Antibody Fv mutants against UDP-N-acetylglucosamine 2-epimerase

The target was UDP-N-acetylglucosamine 2-epimerase from Gammaproteobacteria, possibly one domain of it.

Target sequence: MRRYLFAQKAVAPAGELPDEFILATLHRAENTDSPERLANIVNALNQLHQTLAPIVLPLHPRTRKLIAEQGLELNVHLTDPVGYFEMVWLLDHCQLVLTDSGGVQKEAF

Starting Fv, VH then VL: VH: EVQLQESGPSLVKPSQTLSLTCSVTGDSKSGFSENWIRKFPGNKLEYMGYIFVFGNAYYNPSLESRISITRDTSKNQYYLQLNSVTTEDTATYFCARRDLYKGWFYWGQGTTLTVSS VL: QAVVTQESALTTSPGETVTLTCRSSTGAVAGGYRANWVQEKPDHLFTGLIGGTSNRAPGVPARFSGSLIGDKAALTITGAQTEDEAIYFCALFNRRFRVFGGGTKLTVL

Structure prediction before any mutation:
């Protein structure tokens, strides 16, 4: 019942999105504060996006800045951080969730 | 060039399981999904479902209790099972590969399957 | 979930420009779907023409184009040829729902 009510309030994020995509997250400090880990994550996301499937990545401005300071480029479908209802929409519409814990998960929100 | 070829029986009896194979040749240069679509007598198309690059499948809700889409990537083959068929499942069945970035499909040649006693 | 509507039949002549349309029962196509266009010729010869509303498939002649016109998706054939006589299906796609229209029979001449 509460899940049904939240799904009714889900809001598509602004801008165009791919029809089929992987939702990626990058939030954990141990991954964003380590230059080696951050570089590896950026390179992996770019490769997945280019060869396997579109990646949609909501990315905090702070983390975007850290990547730029390291001379790296993310070549995925970036969005600014999204609100709760936009995240619910993304989770409901993506084919897979890729978390910065290294797991690939089929979400059920 | 990507080419897709469906194979399987042309006749299945009611209540049996329909099983079809899609054999794919040629390389896709980008990410893709493999899809099954059928065309009924009378020119109606129905999207049946697809399998994503990581092996997870998604189905038309109207078929979800009866359908299974699987693959064998070492053979570059994709499989459709449809359980408990009725005469209403008589159709031409297509496999199709969708480019995930641009959205167009490469279509197979289709195989006609009749469900009849 | 859209009900997808197309013209049942259209007639054109060689050299003319003809536009086929694709309408969703739920509102503007851009609001929730991407359009695909598929050509069917005799013996179940299906050729994907357009994906992502406007992306022409490799090998498809440049006279075929996809666009939005008002709330509809459109397939335009600029300079129709006799070989373009076929049935054209539109489909509106998102992650969970993929719905085909009833098809437009195009007669050339």
């Amino acid at each position: 019942m509460r899940r049904y009510l939240f799904a009714q309030k889900a809001v598509a994020p602004a801008g165009e999105l791919p029809d089929e995509f992987i939702l990626a997250t990058l939030h954990r400090a141990e991954n964003t504060d380590s230059p080696e880990r951050l570089a590896n994550i950026v390179n992996a996301l770019n490769q997945l996006h280019q060869t396997l499937a579109p990646i949609v990545l909501p990315l905090h401005p702070r983390t975007r800045k850290l990547i730029a300071e390291q001379g790296l480029e993310l070549n995925v479908h970036l969005t600014d951080p999204v609100g709760y209802f936009e995240m619910v929409w993304l989770l409901d519409h993506c084919q897979l969730v890729l978390t910065d814990s290294g797991g690939v998960q089929k979400e059920a929100f | 060039e990507v080419q897709l070829q469906e194979s399987g029986p042309s006749l299945v009896k009611p209540s049996q399981t329909l099983s079809l194979t899609c054999s794919v040749t040629g390389d896709s240069k980008s990410g893709f999904s493999e899809n099954w679509i059928r065309k009924f007598p009378g020119n109606k198309l129905e999207y049946m479902g697809y399998i994503f690059v990581f092996g997870n499948a998604y189905y038309n809700p109207s078929l979800e209790s009866r359908i299974s889409i699987t693959r064998d990537t070492s053979k570059n083959q994709y499989y459709l099972q449809l359980n408990s068929v009725t005469t209403e499942d008589t159709a031409t069945y297509f496999c199709a590969r969708r480019d995930l970035y641009k959205g167009w499909f490469y279509w197979g040649q289709g195989t006609t399957l009749t469900v009849s006693s | 979930q859209a009900v997808v509507t197309q013209e049942s039949a259209l007639t054109t002549s060689p050299g003319e420009t003809v536009t086929l349309t694709c309408r969703s029962s739920t509102g503007a196509v851009a609001g929730g779907y991407r359009a695909n266009w598929v050509q069917e010729k005799p013996d179940h010869l299906f050729t994907g023409l357009i994906g992502g509303t406007s992306n022409r498939a490799p090998g498809v002649p440049a006279r075929f184009s996809g666009s939005l016109i008002g709330d509809k998706a459109a397939l335009t054939i600029t300079g129709a040829q006799t070989e373009d006589e076929a049935i054209y299906f539109c489909a509106l796609f998102n992650r969970r729902f993929r719905v085909f229209g009833g098809g437009t029979k195009l007669t050339v001449l």

All structures and binding outcomes described here were computed by a prediction model, not measured; residues are numbered sequentially along each chain.

Trial 1. The first mutant carried three swaps: VH Leu100→Ile and VH Tyr101→Ile in CDR-H3, and VL Arg34→Tyr in CDR-L1. Leu100 had rested against target Glu20, Ala53 and Pro54. Tyr101 had touched His49, Ala53 and Pro54 and hydrogen-bonded to the backbone of His49, Leu52 and Ala53, while Arg34 had formed a salt bridge with target Asp19. The mutant ranked lower than the template, which was kept. Ile100 preserved its predecessor's contacts, but Ile101 kept only Ala53 and Pro54, and Tyr34 touched Leu17, Pro18 and Asp19 without a salt bridge. Losing a positive charge beside Asp19 was one plausible cost, though the three swaps cannot be separated.

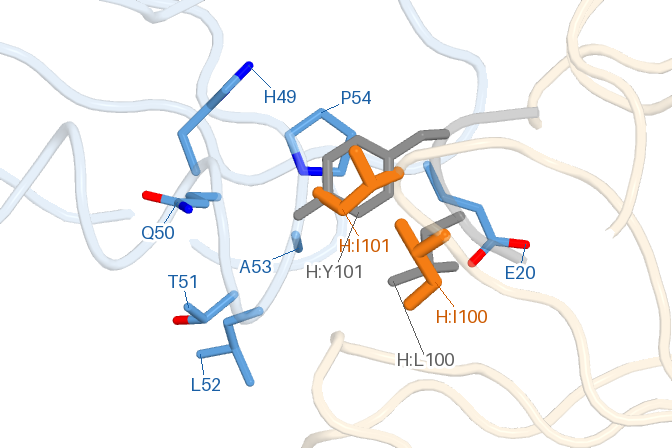
VH Leu100→Ile and Tyr101→Ile near target His49, Ala53 and Pro54, with old side chains in gray, new ones in orange and target residues in blue. The close-ups each come from a single predicted structure, whose polar contacts are dashed; the text follows the consensus of the predictions, so the two can differ.

Trial 2. Two swaps were combined: VH Leu100→Ser in CDR-H3 and VL Arg95→Lys in CDR-L3. Leu100 had lain against target Glu20, Ala53 and Pro54; Arg95 had touched Asp92 and His93 and hydrogen-bonded to the backbone of Asp92, His93 and Cys94. Predicted affinity was essentially unchanged, and the template stayed as it was. Ser100 hydrogen-bonded to Glu20 through its side chain, and its backbone paired with the backbones of Asp19 and Glu20. Lys95 still touched Asp92 and His93 but lost the hydrogen bonds. The new polar contacts in CDR-H3 may have offset those losses.

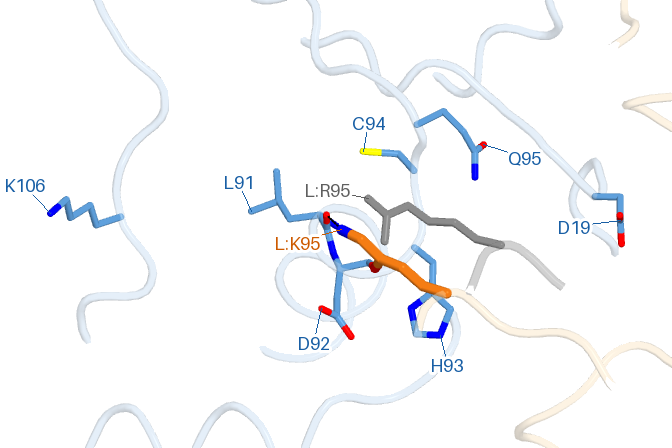
VL Arg95→Lys near target Asp92, His93 and Cys94.

Trial 3. Here VL Arg95→Lys was made alone, on the same template, so the starting contacts with target Asp92, His93 and Cys94 were those just described. The swap was predicted to be harmless: the mutant ranked level with the template, which was retained. Lys95 touched His93 and Cys94 and kept one hydrogen bond, to the backbone of Cys94. Both side chains are long and positively charged, which probably suits a site next to the acidic Asp92.

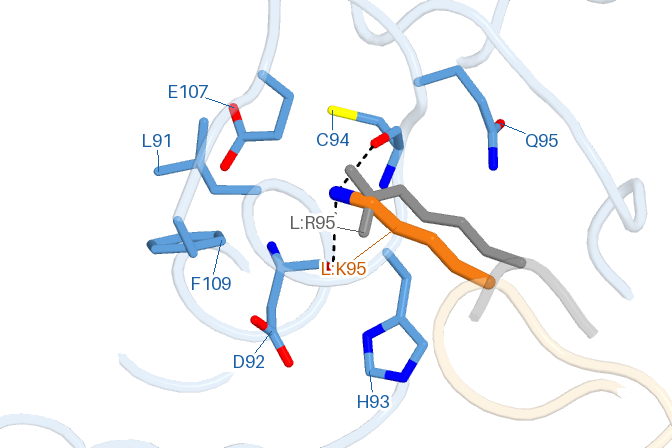
VL Arg95→Lys near target Asp92, His93 and Cys94, as a single swap.

Trial 4. This mutant combined VH Tyr50→Val in CDR-H2, VH Leu100→Val in CDR-H3 and VL Arg96→Lys in CDR-L3. Tyr50 had touched target Glu20 and hydrogen-bonded to Gln95, Leu100 had covered Glu20, Ala53 and Pro54, and Arg96 had formed a salt bridge with Asp92. The mutant was predicted to bind worse, and the template did not change. The model gave no reliable placement for the three new side chains, so contacts cannot explain the drop. From chemistry alone, Val50 could not replace the hydrogen bond that Tyr50 made to Gln95.

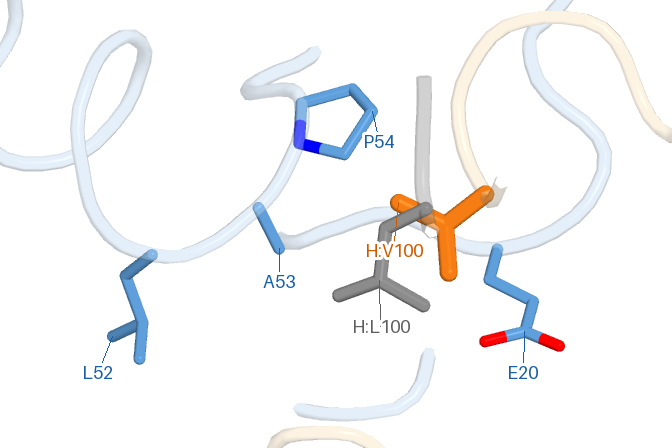
VH Leu100→Val near target Glu20, Leu52, Ala53 and Pro54.

Trial 5. VH Tyr101→Glu was tested alone in CDR-H3. Tyr101 had touched target His49, Ala53 and Pro54 and hydrogen-bonded to the backbone of His49, Leu52 and Ala53. Despite the change from an aromatic side chain to an acidic one, the mutant ranked about equal to the template, which was kept. The binder shifted on the target. Glu101 touched Pro54 and His77, hydrogen-bonding to the latter, while VH Phe52 lost its contacts with Ile22 and Ala53. New polar contacts, including that with His77, may have compensated for what was lost.

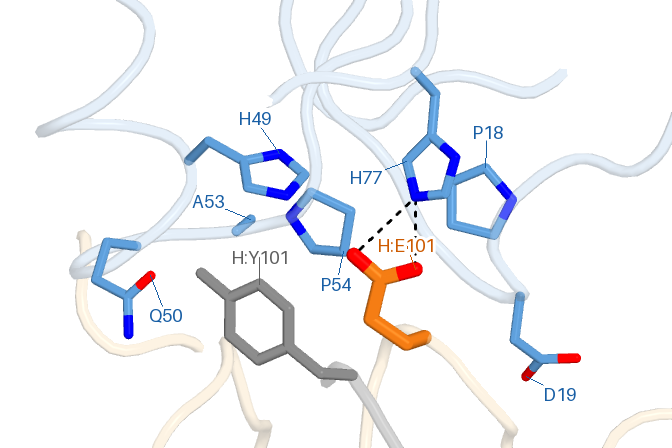
VH Tyr101→Glu near target His49, Ala53, Pro54 and His77.

Trial 6. The swaps were VH Ser33→Asn in CDR-H1 and VH Phe52→Trp in CDR-H2. Ser33 had hydrogen-bonded to target Glu20, and Phe52 had sat against Ile22, Ala53 and Gln95. The modelled interface deteriorated, leaving the template in place. Asn33 made no lasting contact with the target. Trp52 kept all the contacts of Phe52 and added Leu96, but neighbouring VH Asn56 and Tyr58 lost their hydrogen bonds to the backbone of Gln95. The bulkier Trp may have disturbed these neighbours, although the share of each swap is unknown.

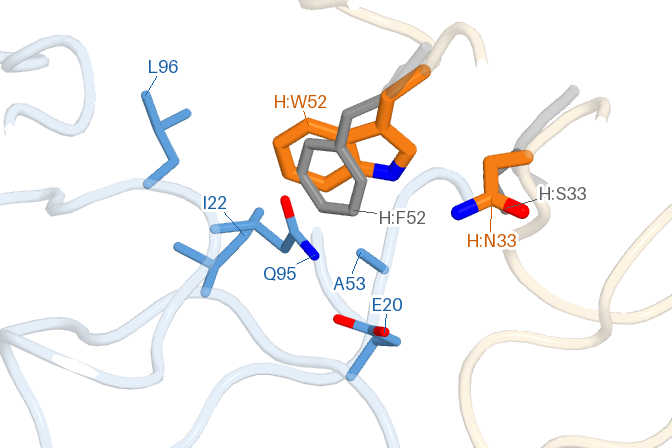
VH Ser33→Asn and Phe52→Trp near target Glu20, Ile22, Ala53 and Gln95.

Trial 7. VH Phe54→Tyr was a single swap in CDR-H2, where Phe54 had been in contact with target Ile22, Leu52 and Leu96. Predicted affinity neither rose nor fell appreciably, and the template was retained. Tyr54 touched only Leu96, and VL Arg95 lost its hydrogen bonds to the backbone of His93 and Cys94. This thinner set of contacts does not explain why the mutant held level; the retained aromatic ring may have helped.

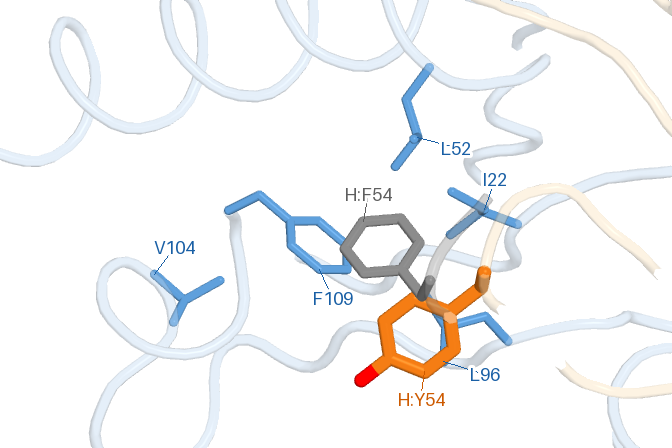
VH Phe54→Tyr near target Ile22, Leu52 and Leu96.

Trial 8. One swap fell in each chain: VH Tyr58→Asn in CDR-H2 and VL Arg96→Leu in CDR-L3. Tyr58 had touched target Gln95 and Lys106 and hydrogen-bonded to the backbone of Gln95, while Arg96 had formed a salt bridge with Asp92. The pair was predicted to be harmful, so the template stood. Neither Asn58 nor Leu96 held a steady contact with the target. VL Arg95 took up a salt bridge with Asp92 but gave up hydrogen bonds to the backbone of His93 and Cys94. Loss of the aromatic ring, of the charge, or of both could account for the result.

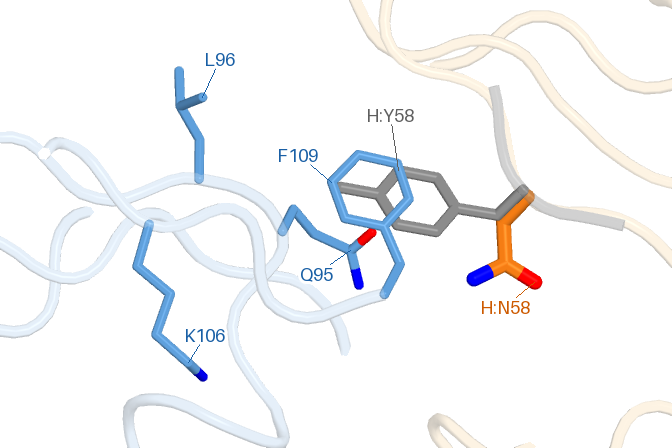
VH Tyr58→Asn near target Gln95, Leu96 and Lys106.

Trial 9. VH Tyr58→Ile in CDR-H2 was paired with VL Arg98→His in CDR-L3. Tyr58 had the contacts with target Gln95 and Lys106 given above; Arg98 had touched Glu20 and formed a salt bridge with it. The mutant ranked far lower, and the template was unchanged. Neither new side chain could be placed with confidence, so there are no contacts to account for the fall. His is less reliably charged than Arg, which may have made it a poorer partner for Glu20, but the damage cannot be assigned to one swap.

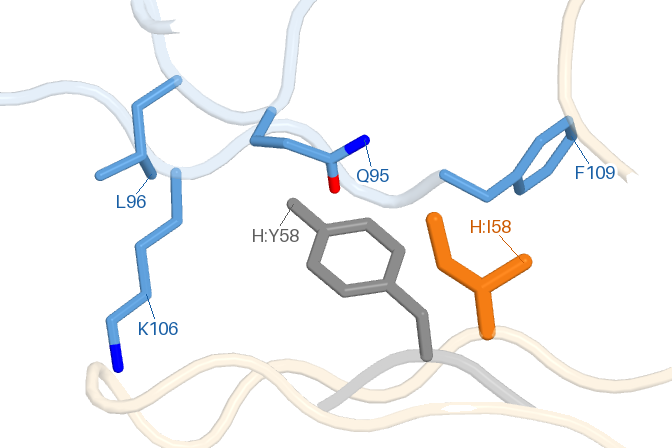
VH Tyr58→Ile near target Gln95, Leu96 and Lys106.

Trial 10. Three swaps were made together: VH Tyr58→Phe in CDR-H2, VH Leu100→Ser in CDR-H3 and VL Asn94→Tyr in CDR-L3. Tyr58 had touched target Gln95 and Lys106 and hydrogen-bonded to the backbone of Gln95, Leu100 had covered Glu20, Ala53 and Pro54, and Asn94 had made no steady contact. This mutant ranked higher and became the new template. The binder shifted: Phe58 rested on Gln95 alone, Tyr94 came only marginally close to His93, and VL Arg95 gained a salt bridge with Asp92. Ser100 hydrogen-bonded to Glu20 through its side chain and paired its backbone with those of Asp19 and Glu20. A small polar residue may suit the space beside Glu20, but the gain belongs to the three swaps jointly.

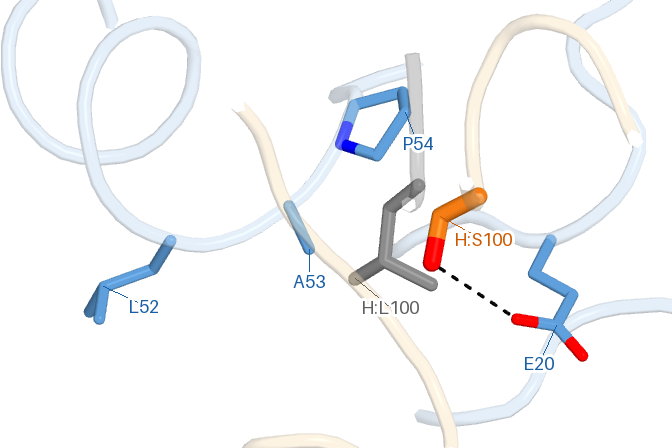
VH Leu100→Ser near target Glu20, Leu52, Ala53 and Pro54.

Trial 11. On the new template, VH Phe52→Arg was made alone in CDR-H2. Phe52 had lain against target Ile22, Ala53 and Gln95. Predicted affinity fell sharply, and the template was kept. The model offered no dependable position for Arg52, so its contacts are unknown. A likely reason is that a charged side chain fits poorly where an aromatic one had met the nonpolar Ile22 and Ala53.

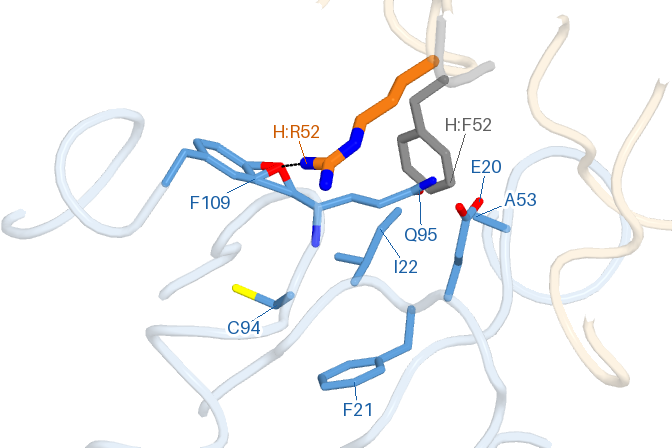
VH Phe52→Arg near target Ile22, Ala53 and Gln95.

Trial 12. VH Asn56→Val, also in CDR-H2, replaced a side chain that had hydrogen-bonded to the backbone of target Gln95. The result was neutral, with the mutant ranking on a par with the template, which did not change. Val56 rested on Leu96 and Lys106 instead. Nonpolar contact with Leu96 may have made up for the missing hydrogen bond.

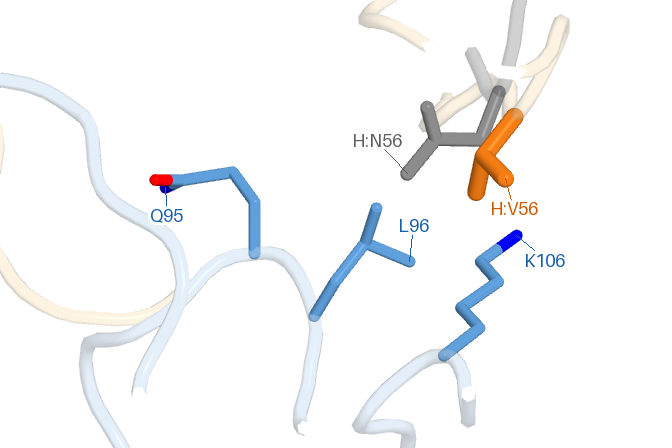
VH Asn56→Val near target Gln95, Leu96 and Lys106.

Trial 13. VH Gly31→Asp in CDR-H1 was combined with VH Asn56→Arg in CDR-H2. Gly31 had only grazed target Leu52 and Ala53, and Asn56 had hydrogen-bonded to the backbone of Gln95. The mutant was predicted to bind worse, so the template was retained. Asp31 stayed at the margin of Leu52, Ala53 and Pro54, while Arg56 touched Leu96. Setting charged groups beside these nonpolar residues may have been unfavourable, though either swap could have been responsible.

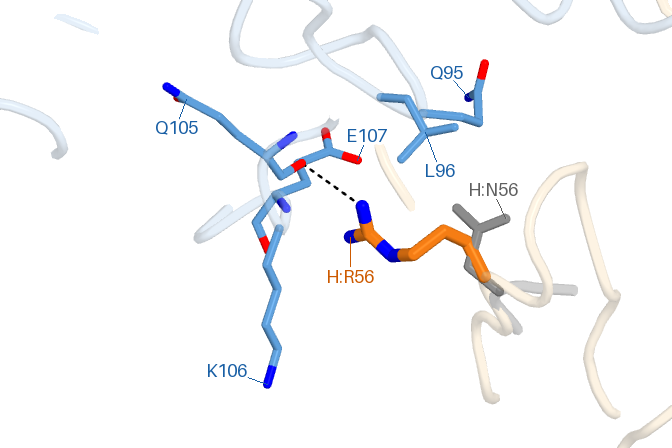
VH Asn56→Arg near target Gln95, Leu96 and Lys106.

Trial 14. VH Ser30→Ile in CDR-H1 was joined by VL Arg95→Lys in CDR-L3. Ser30 had made no steady contact; Arg95 now had a salt bridge with target Asp92 and touched His93. The modelled interface improved, and this mutant became the template. Ile30 came only slightly near Thr51. Lys95 kept the salt bridge and touched both Asp92 and His93, and neighbouring VL Arg96 also gained contact with those two residues. Retaining a positive charge beside Asp92 probably made the Lys swap tolerable. It had been neutral by itself on the starting sequence, so Ile30 may have contributed, but that was not isolated.

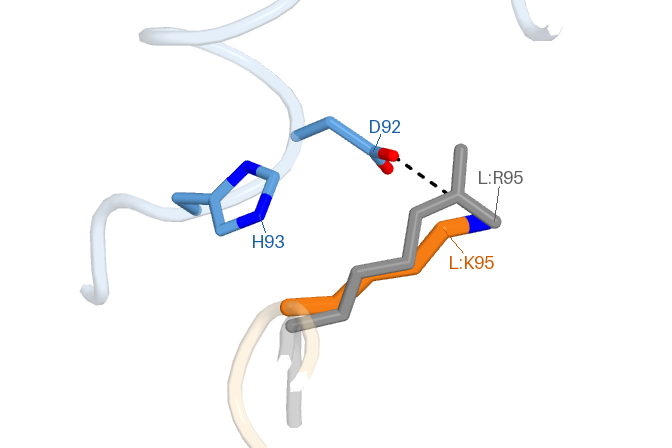
VL Arg95→Lys near target Asp92 and His93.

Trial 15. The next mutant had one swap, VL Lys95→Tyr in CDR-L3. Lys95 had touched target Asp92 and His93 and formed a salt bridge with Asp92. It ranked far lower, and the template remained in force. Tyr95 touched only His93. Nearby, VL Arg96 lost its contact with Asp92 and its hydrogen bond to the backbone of Leu91. The likeliest reason is the loss of positive charge next to Asp92, which an aromatic ring could not replace.

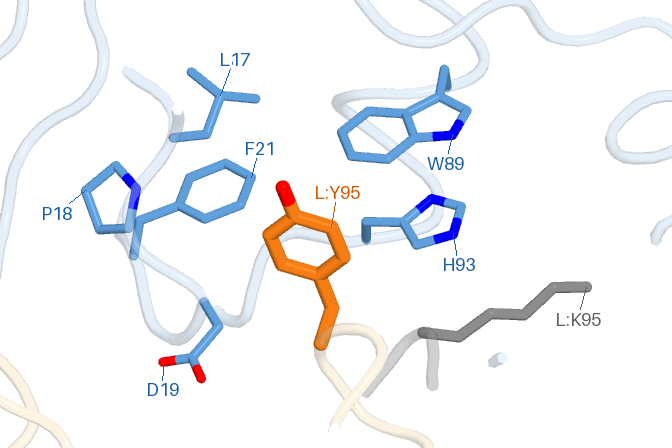
VL Lys95→Tyr near target Asp19, Trp89 and His93, with the old binder laid onto the new pose.

Trial 16. VL Phe93→Ser was a single swap in CDR-L3, at a residue that had made only marginal contact with target Asp19. Predicted affinity rose, and the mutant became the template. Ser93 itself had no steady contact. Around it, VL Arg98 gained a salt bridge with Asp19, and the backbones of VH Ser100 and Tyr101 hydrogen-bonded to that of Asp19, although VH Arg98 and VL Arg34 lost some contact there. The smaller side chain may have left more room for charged and polar groups around Asp19.

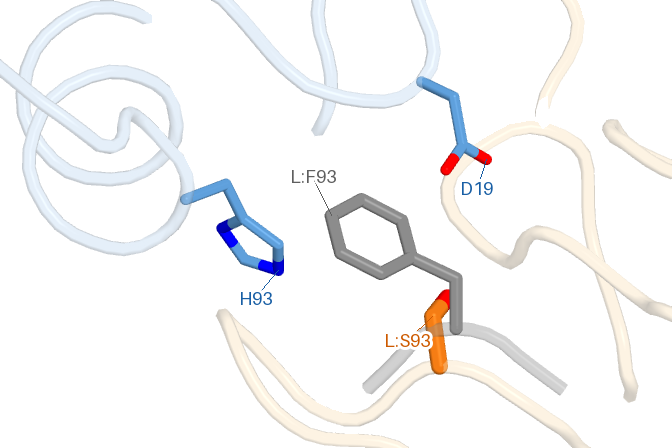
VL Phe93→Ser near target Asp19 and His93.

Trial 17. Three VH swaps were combined: Ser33→Asn in CDR-H1, Phe54→Leu in CDR-H2 and Ser100→Leu in CDR-H3. Ser33 had hydrogen-bonded to target Glu20, Phe54 had touched Ile22, Leu52 and Leu96, and Ser100 had hydrogen-bonded to Glu20 and rested on Pro54. The combination was predicted to be strongly harmful, and the template was kept. Asn33 only skimmed Glu20, and Leu54 lost Ile22. Leu100 touched Glu20, Ala53 and Pro54 and kept its backbone hydrogen bonds. Losing two side-chain hydrogen bonds to Glu20 may have mattered, but the swaps were not tested apart.

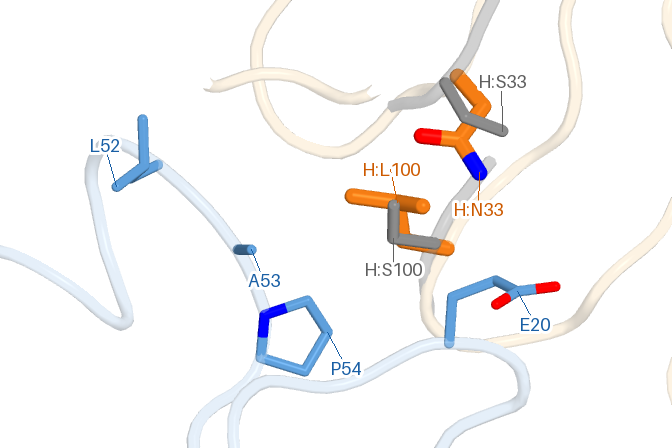
VH Ser33→Asn and Ser100→Leu near target Glu20, Leu52, Ala53 and Pro54.

The best design overall was therefore the mutant from Trial 16. It ranked far higher than the starting Fv, with moderate confidence in its predicted interface, and differed from it by VH Ser30→Ile, Tyr58→Phe and Leu100→Ser, and VL Phe93→Ser, Asn94→Tyr and Arg95→Lys.

Final Fv, VH then VL: VH: EVQLQESGPSLVKPSQTLSLTCSVTGDSKIGFSENWIRKFPGNKLEYMGYIFVFGNAFYNPSLESRISITRDTSKNQYYLQLNSVTTEDTATYFCARRDSYKGWFYWGQGTTLTVSS VL: QAVVTQESALTTSPGETVTLTCRSSTGAVAGGYRANWVQEKPDHLFTGLIGGTSNRAPGVPARFSGSLIGDKAALTITGAQTEDEAIYFCALSYKRFRVFGGGTKLTVL

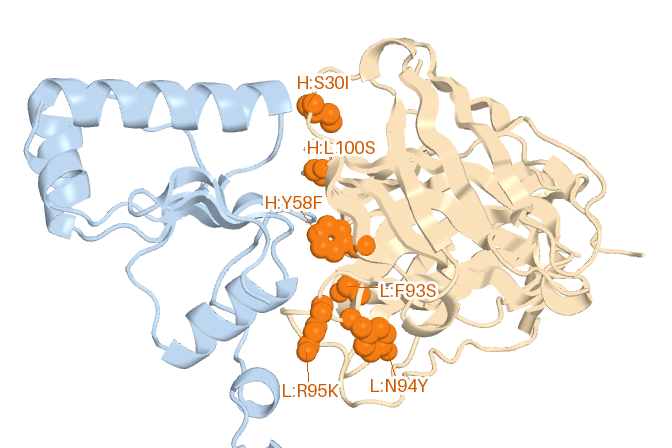
The whole final complex, with the target in pale blue, the binder in pale orange and the side chains that differ from the start as orange spheres.

What this target wants from a binder

The predictions favor an aromatic, nonpolar patch in CDR-H2 facing target Ile22, Leu52, Ala53, Gln95 and Leu96. VH Phe52 is the clearest case, since Arg alone was strongly unfavourable there; Trp also lost, but alongside another swap. At VH 54, Phe and Tyr were equivalent, while Leu appeared only in a failed combination. At VH 58, Phe was part of a gain, and Asn and Ile were parts of losses. VH 56 is more forgiving: Val matched Asn, whereas Arg lost in company with Asp31.

Around the acidic Asp19, Glu20 and Asp92, the predictions favor small polar or positively charged side chains. VL 95 should carry Lys or Arg, as Tyr alone was severely unfavourable. Arg at VL 34, 96 and 98 also looks worth keeping, although every replacement there was tested in combination. Ser is favored at VL 93 over the bulkier Phe, a result seen in isolation. Ser at VH 33 and VH 100 can hydrogen-bond to Glu20. Asn at 33 and Ile or Val at 100 occurred only in losing combinations, and Leu100 was in the starting design, so these preferences are less certain. VH Tyr101 makes many contacts, yet Glu did equally well, so its exact identity seems less critical.

The main things to avoid are a charge against the nonpolar patch and the loss of positive charge beside Asp92.